The target is a HIT domain-containing protein, a member of the histidine triad family. The site lies mostly on loops, together with a helix near the N-terminus and the end of a strand.

Target sequence: MKTIFSKIINKEIKADIVYEDDDIIAFKDIYPAAPIHILFVPKKEIQNLAYATEDDLILLGKIQLAIAKVARDLGIDKEGYRVVSNIGDFGGQTVQQMHYHLLGGKKLGTKMD

Starting nanobody sequence: EVQLVESGGGLVQPGGSLRLSCAASGRTDGIVAMGWYRQAPGKGRELVAGIYVVYDDKGYADSVKGRFTISRDNAKNTLYLQMNSLRPEDTAVYYCAFAKKYVDLPYPKGYDYWGQGTLVTVSS

Backbone model:
Amino acid sequence: MKTIFSKIINKEIKADIVYEDDDIIAFKDIYPAAPIHILFVPKKEIQNLAYATEDDLILLGKIQLAIAKVARDLGIDKEGYRVVSNIGDFGGQTVQQMHYHLLGGKKLGTKMD
Amino acid sequence: EVQLVESGGGLVQPGGSLRLSCAASGRTDGIVAMGWYRQAPGKGRELVAGIYVVYDDKGYADSVKGRFTISRDNAKNTLYLQMNSLRPEDTAVYYCAFAKKYVDLPYPKGYDYWGQGTLVTVSS
């Protein structure tokens, strides 16, 4: 079964898109955990970071730079933000497609679980 | 906390119909996904039908497409499963589940809240 993120990439579902290029789509989480909560998804179907290979070097870098650009555009770059990717069941991954969370717009706690 | 209670199960003949209900109470704001799952004896819990709430996007297991319909009533915080043309292989305990985050619909471990289940038996 397709993931919800694959449906958003293919425009089968309308999401609030913040950034998009040929390789990456970013959209607002519909139930945000912070005032800014944006998901960054590579269009290449990769399950998570554990499945990335050397062929993904450029893509992984592009994801990080896209996150930084959006954070600057939203004005949270100086105060700071958190970037998270969950890997596997114990990592809290509930959609089996690689994605990165950008969280910001408030002071975040230091607890990591 | 969200509490989920299923109802509407029972004994029905092959070809018959049932409508399952899942009433949600408690802190029901922020629900992202809802679904119906079933577990036959000796088997794992499997997706029957699911819905992403904000998008109103529905998914069905291949074995139930065209026969089952998932729907919801926001005013009553209730999820439904209309089951038509029932077959003996549909016999199972049916559970509803809700999540307050994106989840893969077929992945039951991603859901936060589960009901106790309602038994559906399809037998002549």

Residues are numbered sequentially along each chain, not by an antibody scheme. All structures and outcomes here are computed, so each statement about binding is a prediction rather than a measurement. Every mutant is built on, and compared with, the current lead, which at first is the starting nanobody.

The first mutant is D104N in CDR3. The binder's D104 makes a backbone-to-backbone hydrogen bond with target T94, rests against V95 and Q96, and hydrogen-bonds to the Q96 backbone. Predicted binding is much weaker, and the model cannot place the nanobody reliably. Asparagine is nearly the same size, so the carboxylate itself probably matters.

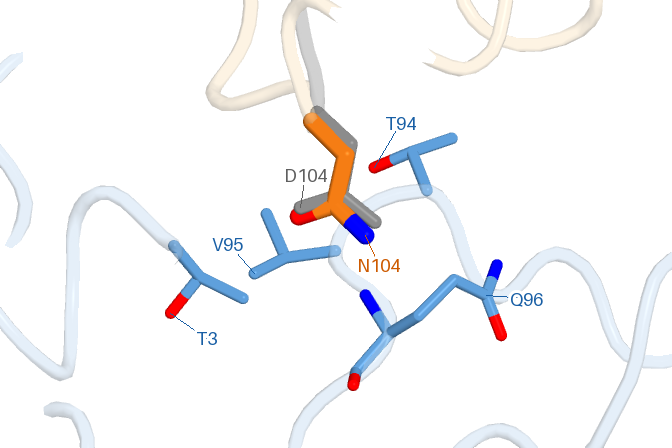
D104N, with the old side chain in gray, the new one in orange, and target T3, T94, V95 and Q96 in blue. Each close-up shows one of several predicted models, with close polar atoms joined by dashes; the text goes by what most predictions agree on, which may be fewer bonds.

Y55M replaces a CDR2 tyrosine that lies against the target's I4, I13 and I30. The calculation disfavors it, and the binding mode becomes uncertain. Methionine is also hydrophobic, but a flexible chain may span these isoleucines less well than a broad, rigid ring.

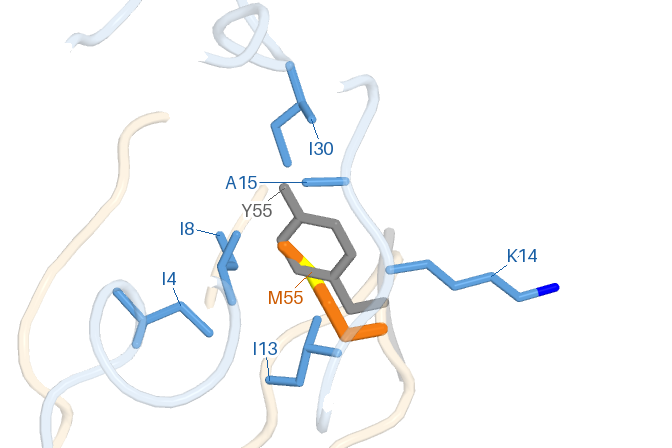
Y55M among target I4, I8, I13 and I30.

Y102Q alters a CDR3 residue that contacts target I4, F5, D29, I30 and L39 and has a backbone hydrogen bond to T94. The modelled interface deteriorates sharply, leaving no dependable pose. A polar amide is likely a poor fit for such a greasy pocket.

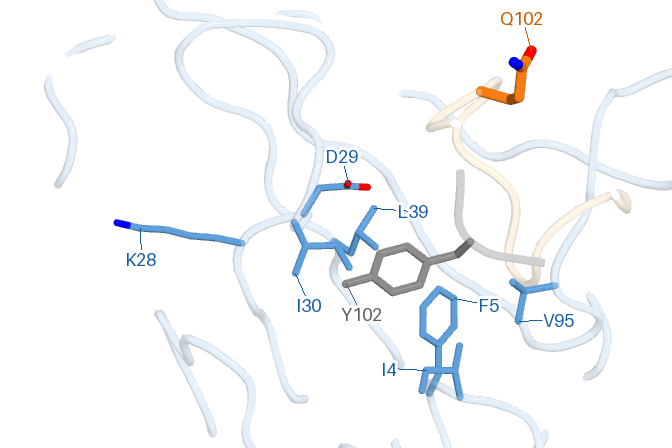
Y102Q laid onto the earlier design's pose, with target I4, F5, D29, I30 and L39.

G30R adds a side chain in CDR1, where the glycine only grazes target Y31. Predicted binding is much stronger, and this mutant becomes the current lead. The arginine lies against Y31 and hydrogen-bonds to the backbone of target Y31 and P32, while the binder's V32 also gains contact with Y31. Its length and hydrogen-bond donors seem to let it engage a loop that glycine left nearly unused.

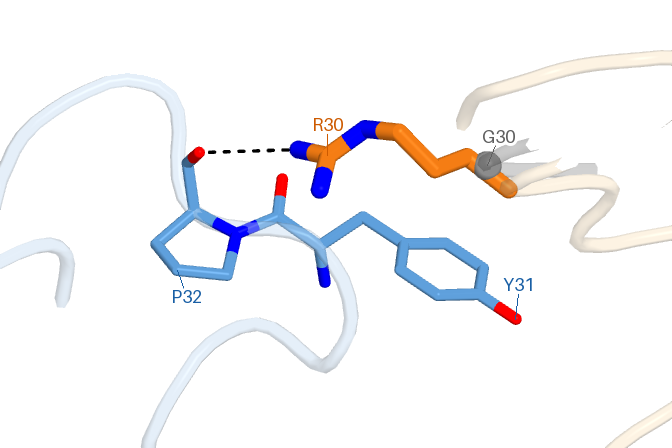
G30R beside target Y31 and P32.

V103A trims a CDR3 valine that brushes target I4, T94 and V95. Predicted binding is essentially unchanged, and the valine stays. Alanine still skims T94 and V95, and the binder's Y107 picks up contact with T94, suggesting that the valine's methyl groups contribute little.

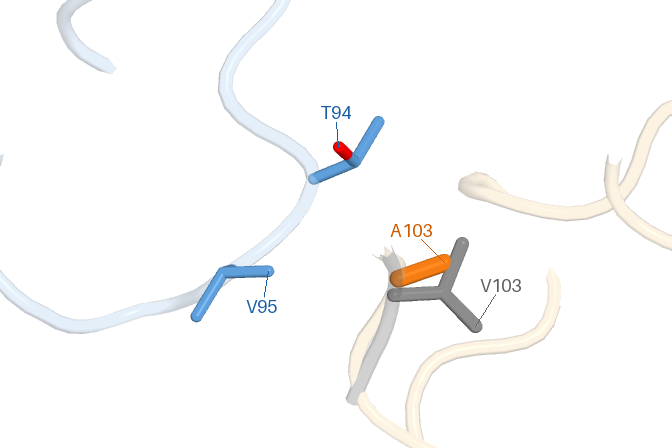
V103A near target T94 and V95.

V32P changes a CDR1 residue that sits against target I30 and Y31. It is strongly disfavored by the calculation. Proline touches the same residues, so the contacts do not explain the loss; its backbone constraint may be awkward in this design.

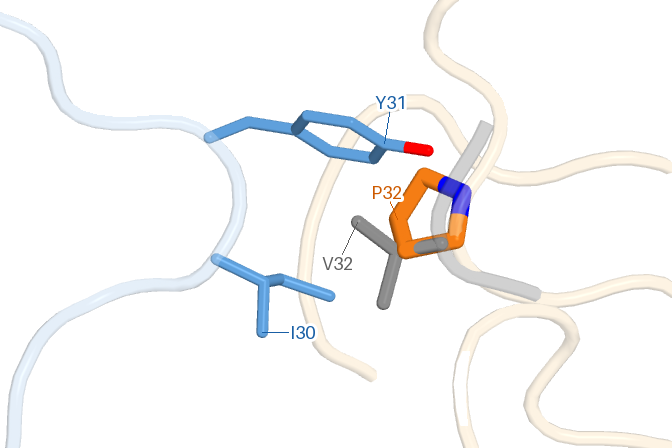
V32P with target I30 and Y31.

The next mutant combines Y52H, D57Q and Y102L. In CDR2, Y52 touches target I4, and D57 contacts I13 and forms a salt bridge with K7; Y102 occupies the pocket around target I4 and F5. Predicted binding is far weaker, with no trustworthy pose. Losing the charge pair or some nonpolar cover over I4 could be responsible, but the substitutions cannot be separated.

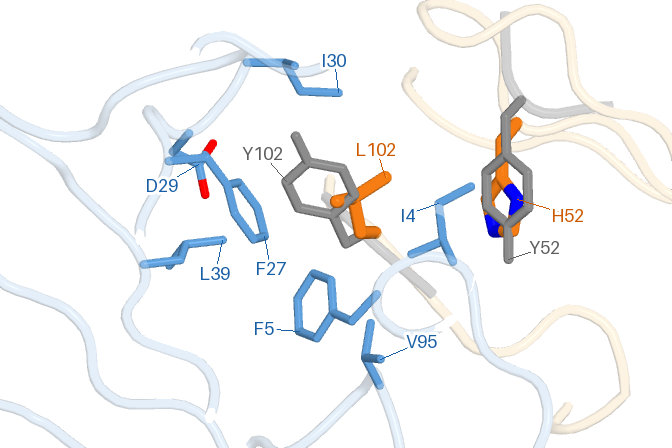
Y102L and Y52H with target I4, F5, I30, L39 and V95.

D104Y puts an aromatic ring in place of the aspartate that runs along target T94, V95 and Q96. The modelled interface deteriorates badly, and the nanobody's placement is unresolved. Tyrosine may be too bulky, but since asparagine also fares poorly, the missing charge is the simpler inference.

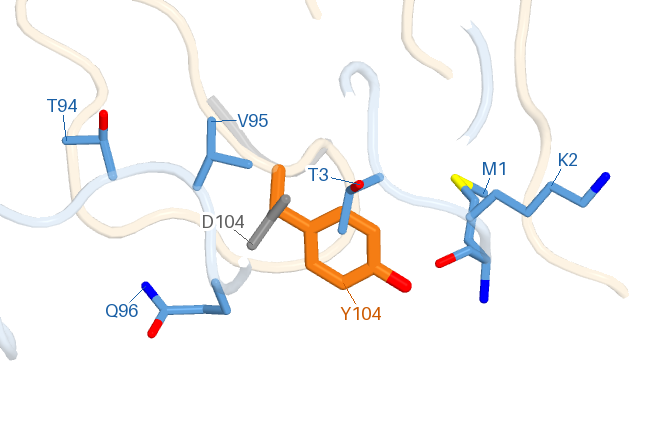
D104Y laid onto the earlier design's pose, with target M1, T3, T94, V95 and Q96.

D56G, Y102L and P106D are made together. D56 in CDR2 has no persistent target contact, Y102 fills the pocket around target I4 and F5, and P106 in CDR3 touches target M1. The calculation favors this mutant, which becomes the current lead. G56 remains out of contact, and D106 still touches M1. L102 keeps I4, F5 and the backbone bond to T94, trading D29, I30 and L39 for V95. The binder's Y55 now reaches target I8, and V103 and Y107 settle against T94. Leucine apparently suits the pocket in this setting, though no single substitution can be credited from this mutant.

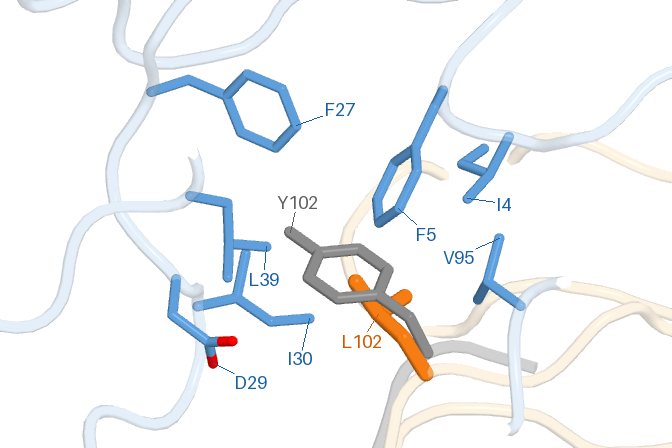
Y102L with target I4, F5, I30, L39 and V95.

D106P restores the proline where the aspartate touches target M1. Predicted binding is much weaker, so D106 stays. Proline also touches M1, but the binder's R30 loses its hydrogen bond to the target's Y31 backbone. This reversal shows that D106 matters to the prediction alongside G56 and L102. It may complement the target's positively charged N-terminus or free up CDR3, though the contacts establish neither.

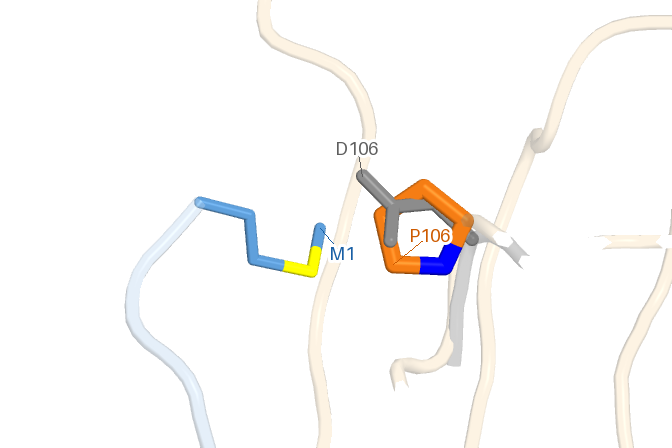
D106P next to target M1.

Y107Q replaces a CDR3 tyrosine that hydrogen-bonds to target D89 and leans on T94. The modelled interface deteriorates. Glutamine holds no lasting contact, and the binder's R30 again loses its bond to target Y31. The ring probably positions the hydroxyl at D89 in a way that a shorter, flexible side chain cannot match.

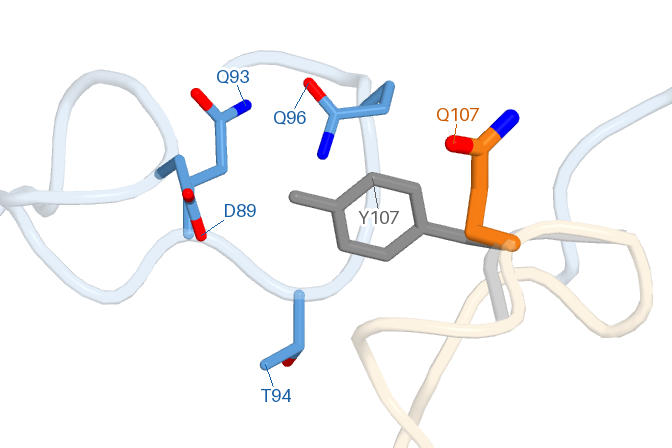
Y107Q with target D89, Q93, T94 and Q96.

V103A is tried in the current lead, where the valine rests on target T94. The calculation is indifferent, and valine is kept. Alanine preserves the T94 contact. The bond from the binder's R30 to target Y31 disappears here too, so its loss alone is unlikely to explain the declines in other mutants.

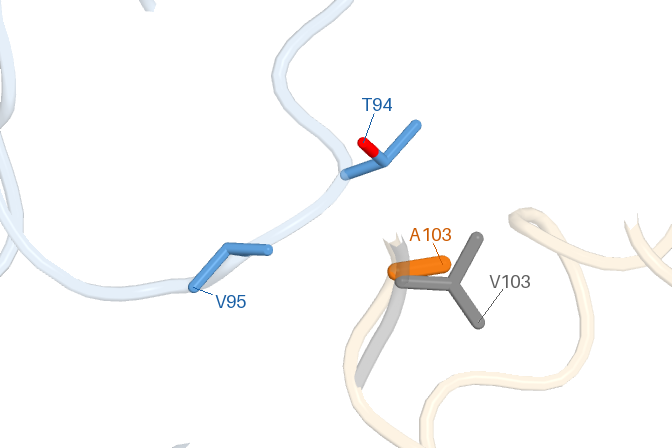
V103A beside target T94 and V95.

I31V shortens a CDR1 residue that has only glancing contact with target Y31. Predicted binding stays about level, and the substitution is not carried forward. Valine is equally peripheral, which probably explains the tolerance, although the binder's R30 gains a hydrogen bond to the backbone of target P32.

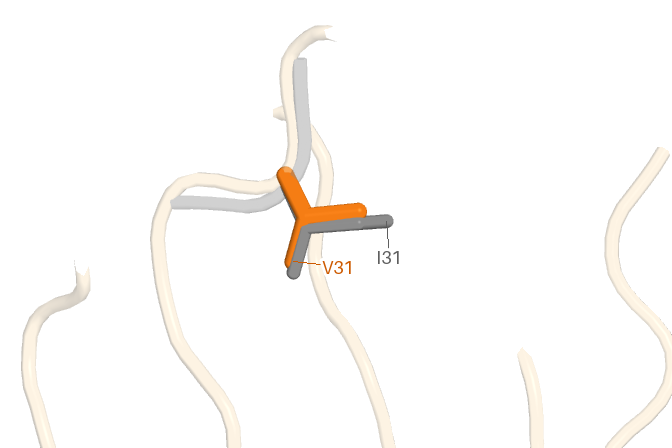
I31V, with no target residue close enough to be drawn.

D104N is now made in the current lead, whose aspartate still lines target T94, V95 and Q96 and hydrogen-bonds to that loop's backbone. It is heavily disfavored by the calculation. This time the pose is interpretable, and asparagine retains all those contacts, while the binder's R30 and Y107 lose their bonds to target Y31 and D89, respectively. Local contacts do not account for the drop, but a charged acceptor may hold the Q96 backbone more firmly than a neutral amide.

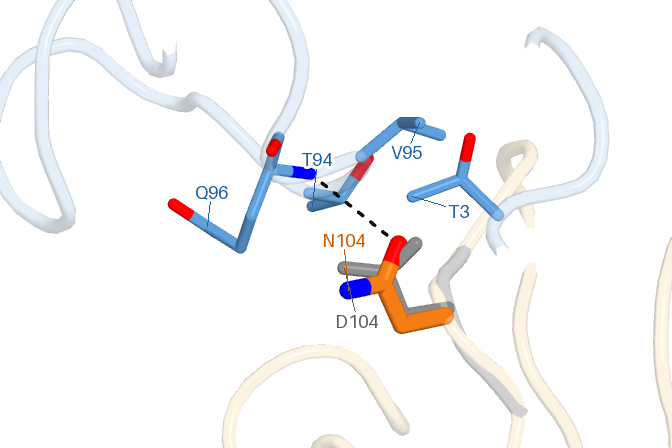
D104N with target T3, T94, V95 and Q96.

D57L, D104N and G110K come as a set. D57 pairs with target K7 and touches I13, D104 follows the target's T94 to Q96 stretch, and G110 in CDR3 grazes T94. Predicted binding is much weaker, and no reliable pose emerges. D104N is costly enough alone to explain this, so little can be concluded about the other substitutions.

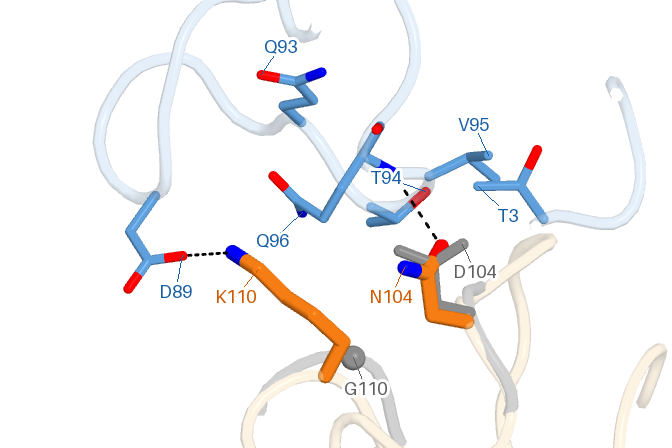
D104N and G110K with target D89, Q93, T94, V95 and Q96.

Another mutant carries V54G, Y55S and V103L. In CDR2, V54 touches target I30 and Y55 covers I4, I8, I13 and I30, while V103 in CDR3 contacts T94. The modelled interface deteriorates severely, and the binding mode is undefined. Stripping nonpolar bulk from CDR2 plausibly uncovers the isoleucine patch, though the leucine may also contribute.

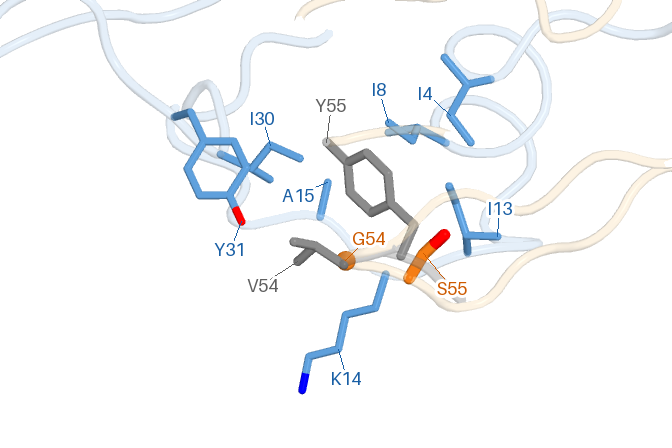
Y55S and V54G laid onto the earlier design's pose, with target I4, I8, I13 and I30.

V32P is revisited in the current lead, where the valine contacts target Y31 but no longer I30. Predicted binding is stronger, and this mutant becomes the current lead. Proline keeps the Y31 contact, and the binder's R30 gains a hydrogen bond to the backbone of target P32. That bond also appears with I31V without benefit, so it is at best a partial explanation. Proline is strongly disfavored before D56G, Y102L and P106D arrive, which suggests that its rigidity helps only when the neighboring loops sit suitably.

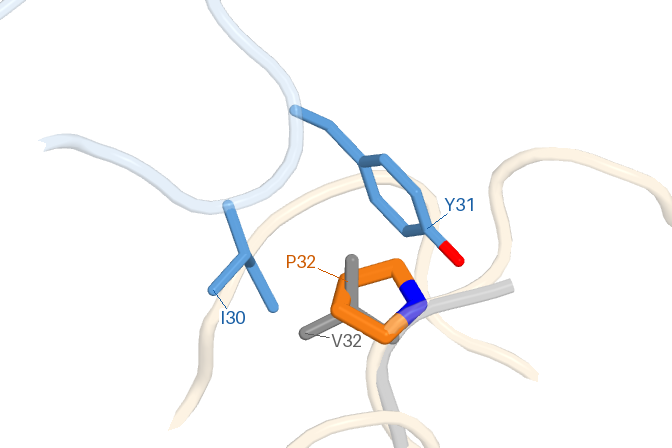
V32P with target I30 and Y31.

Y107L exchanges the tyrosine that bonds to target D89 and touches T94 for an aliphatic residue. The calculation disfavors the change. Leucine contacts target Q96 instead, and the binder's V103 comes away from T94. As with glutamine, the likely shortfall is the lack of a ring that delivers a hydroxyl to D89.

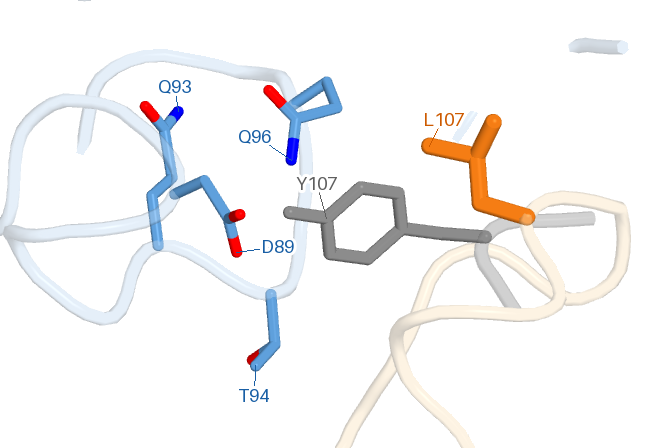
Y107L with target D89, Q93, T94 and Q96.

R30F, Y52G and D57Y are introduced together. The binder's R30 lies on target Y31 and bonds to the backbone of target Y31 and P32, Y52 touches I4, and D57 contacts I13 and pairs with K7. Predicted binding is far weaker, and the model finds no convincing placement. Side-chain hydrogen bonds, nonpolar packing and a salt bridge are all removed at once, so the cause cannot be assigned to one position.

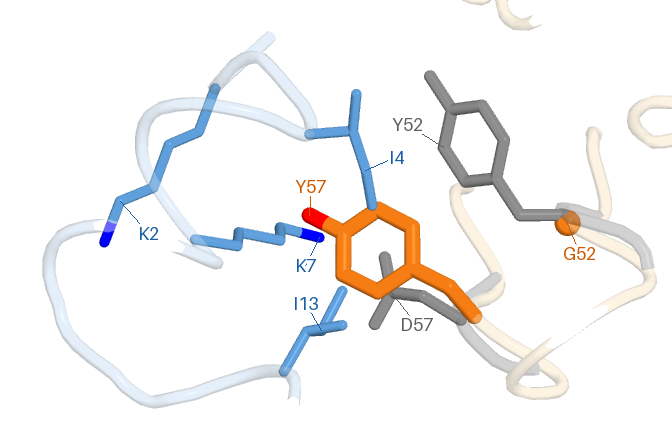
D57Y and Y52G laid onto the earlier design's pose, with target K2, I4, K7 and I13.

The best design overall carries G30R, V32P, D56G, Y102L and P106D, and its predicted binding is much stronger than that of the starting nanobody. Its interface is modelled with confidence and also includes the binder's framework L47 against target M1 and a salt bridge from K109 in CDR3 to target D89.

Final nanobody sequence: EVQLVESGGGLVQPGGSLRLSCAASGRTDRIPAMGWYRQAPGKGRELVAGIYVVYGDKGYADSVKGRFTISRDNAKNTLYLQMNSLRPEDTAVYYCAFAKKLVDLDYPKGYDYWGQGTLVTVSS

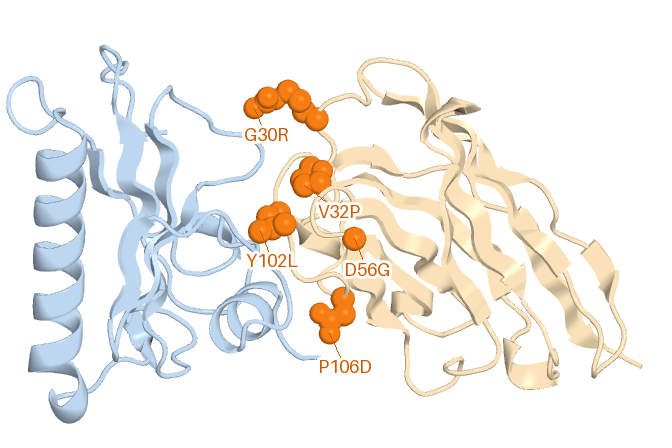
The final complex, with the target in pale blue, the binder in pale orange, and side chains that differ from the start as orange spheres.

The predictions favor a binder that covers this target's hydrophobic patch and hydrogen-bonds to the loops beside it. Over the patch, they favor tyrosine at binder position 55, spanning target I4, I8, I13 and I30, and a largely nonpolar residue at 102 against target I4 and F5. Along the target's T94 to Q96 loop they call for aspartate at 104, with tyrosine at 107 reaching target D89 and, in the later designs, aspartate at 106 beside target M1. Arginine at binder position 30 is favored for the target's Y31 and P32 backbone, while proline at binder position 32 helps only in the later background. The binder's Y52, V54 and D57, the last paired with target K7, are sensible to keep, although none is tested alone. Binder positions 31 and 103 tolerate modest trimming. The calculations argue against removing the charge at 104, putting glutamine at 102, restoring proline at 106, or giving up the tyrosines at 55 and 107.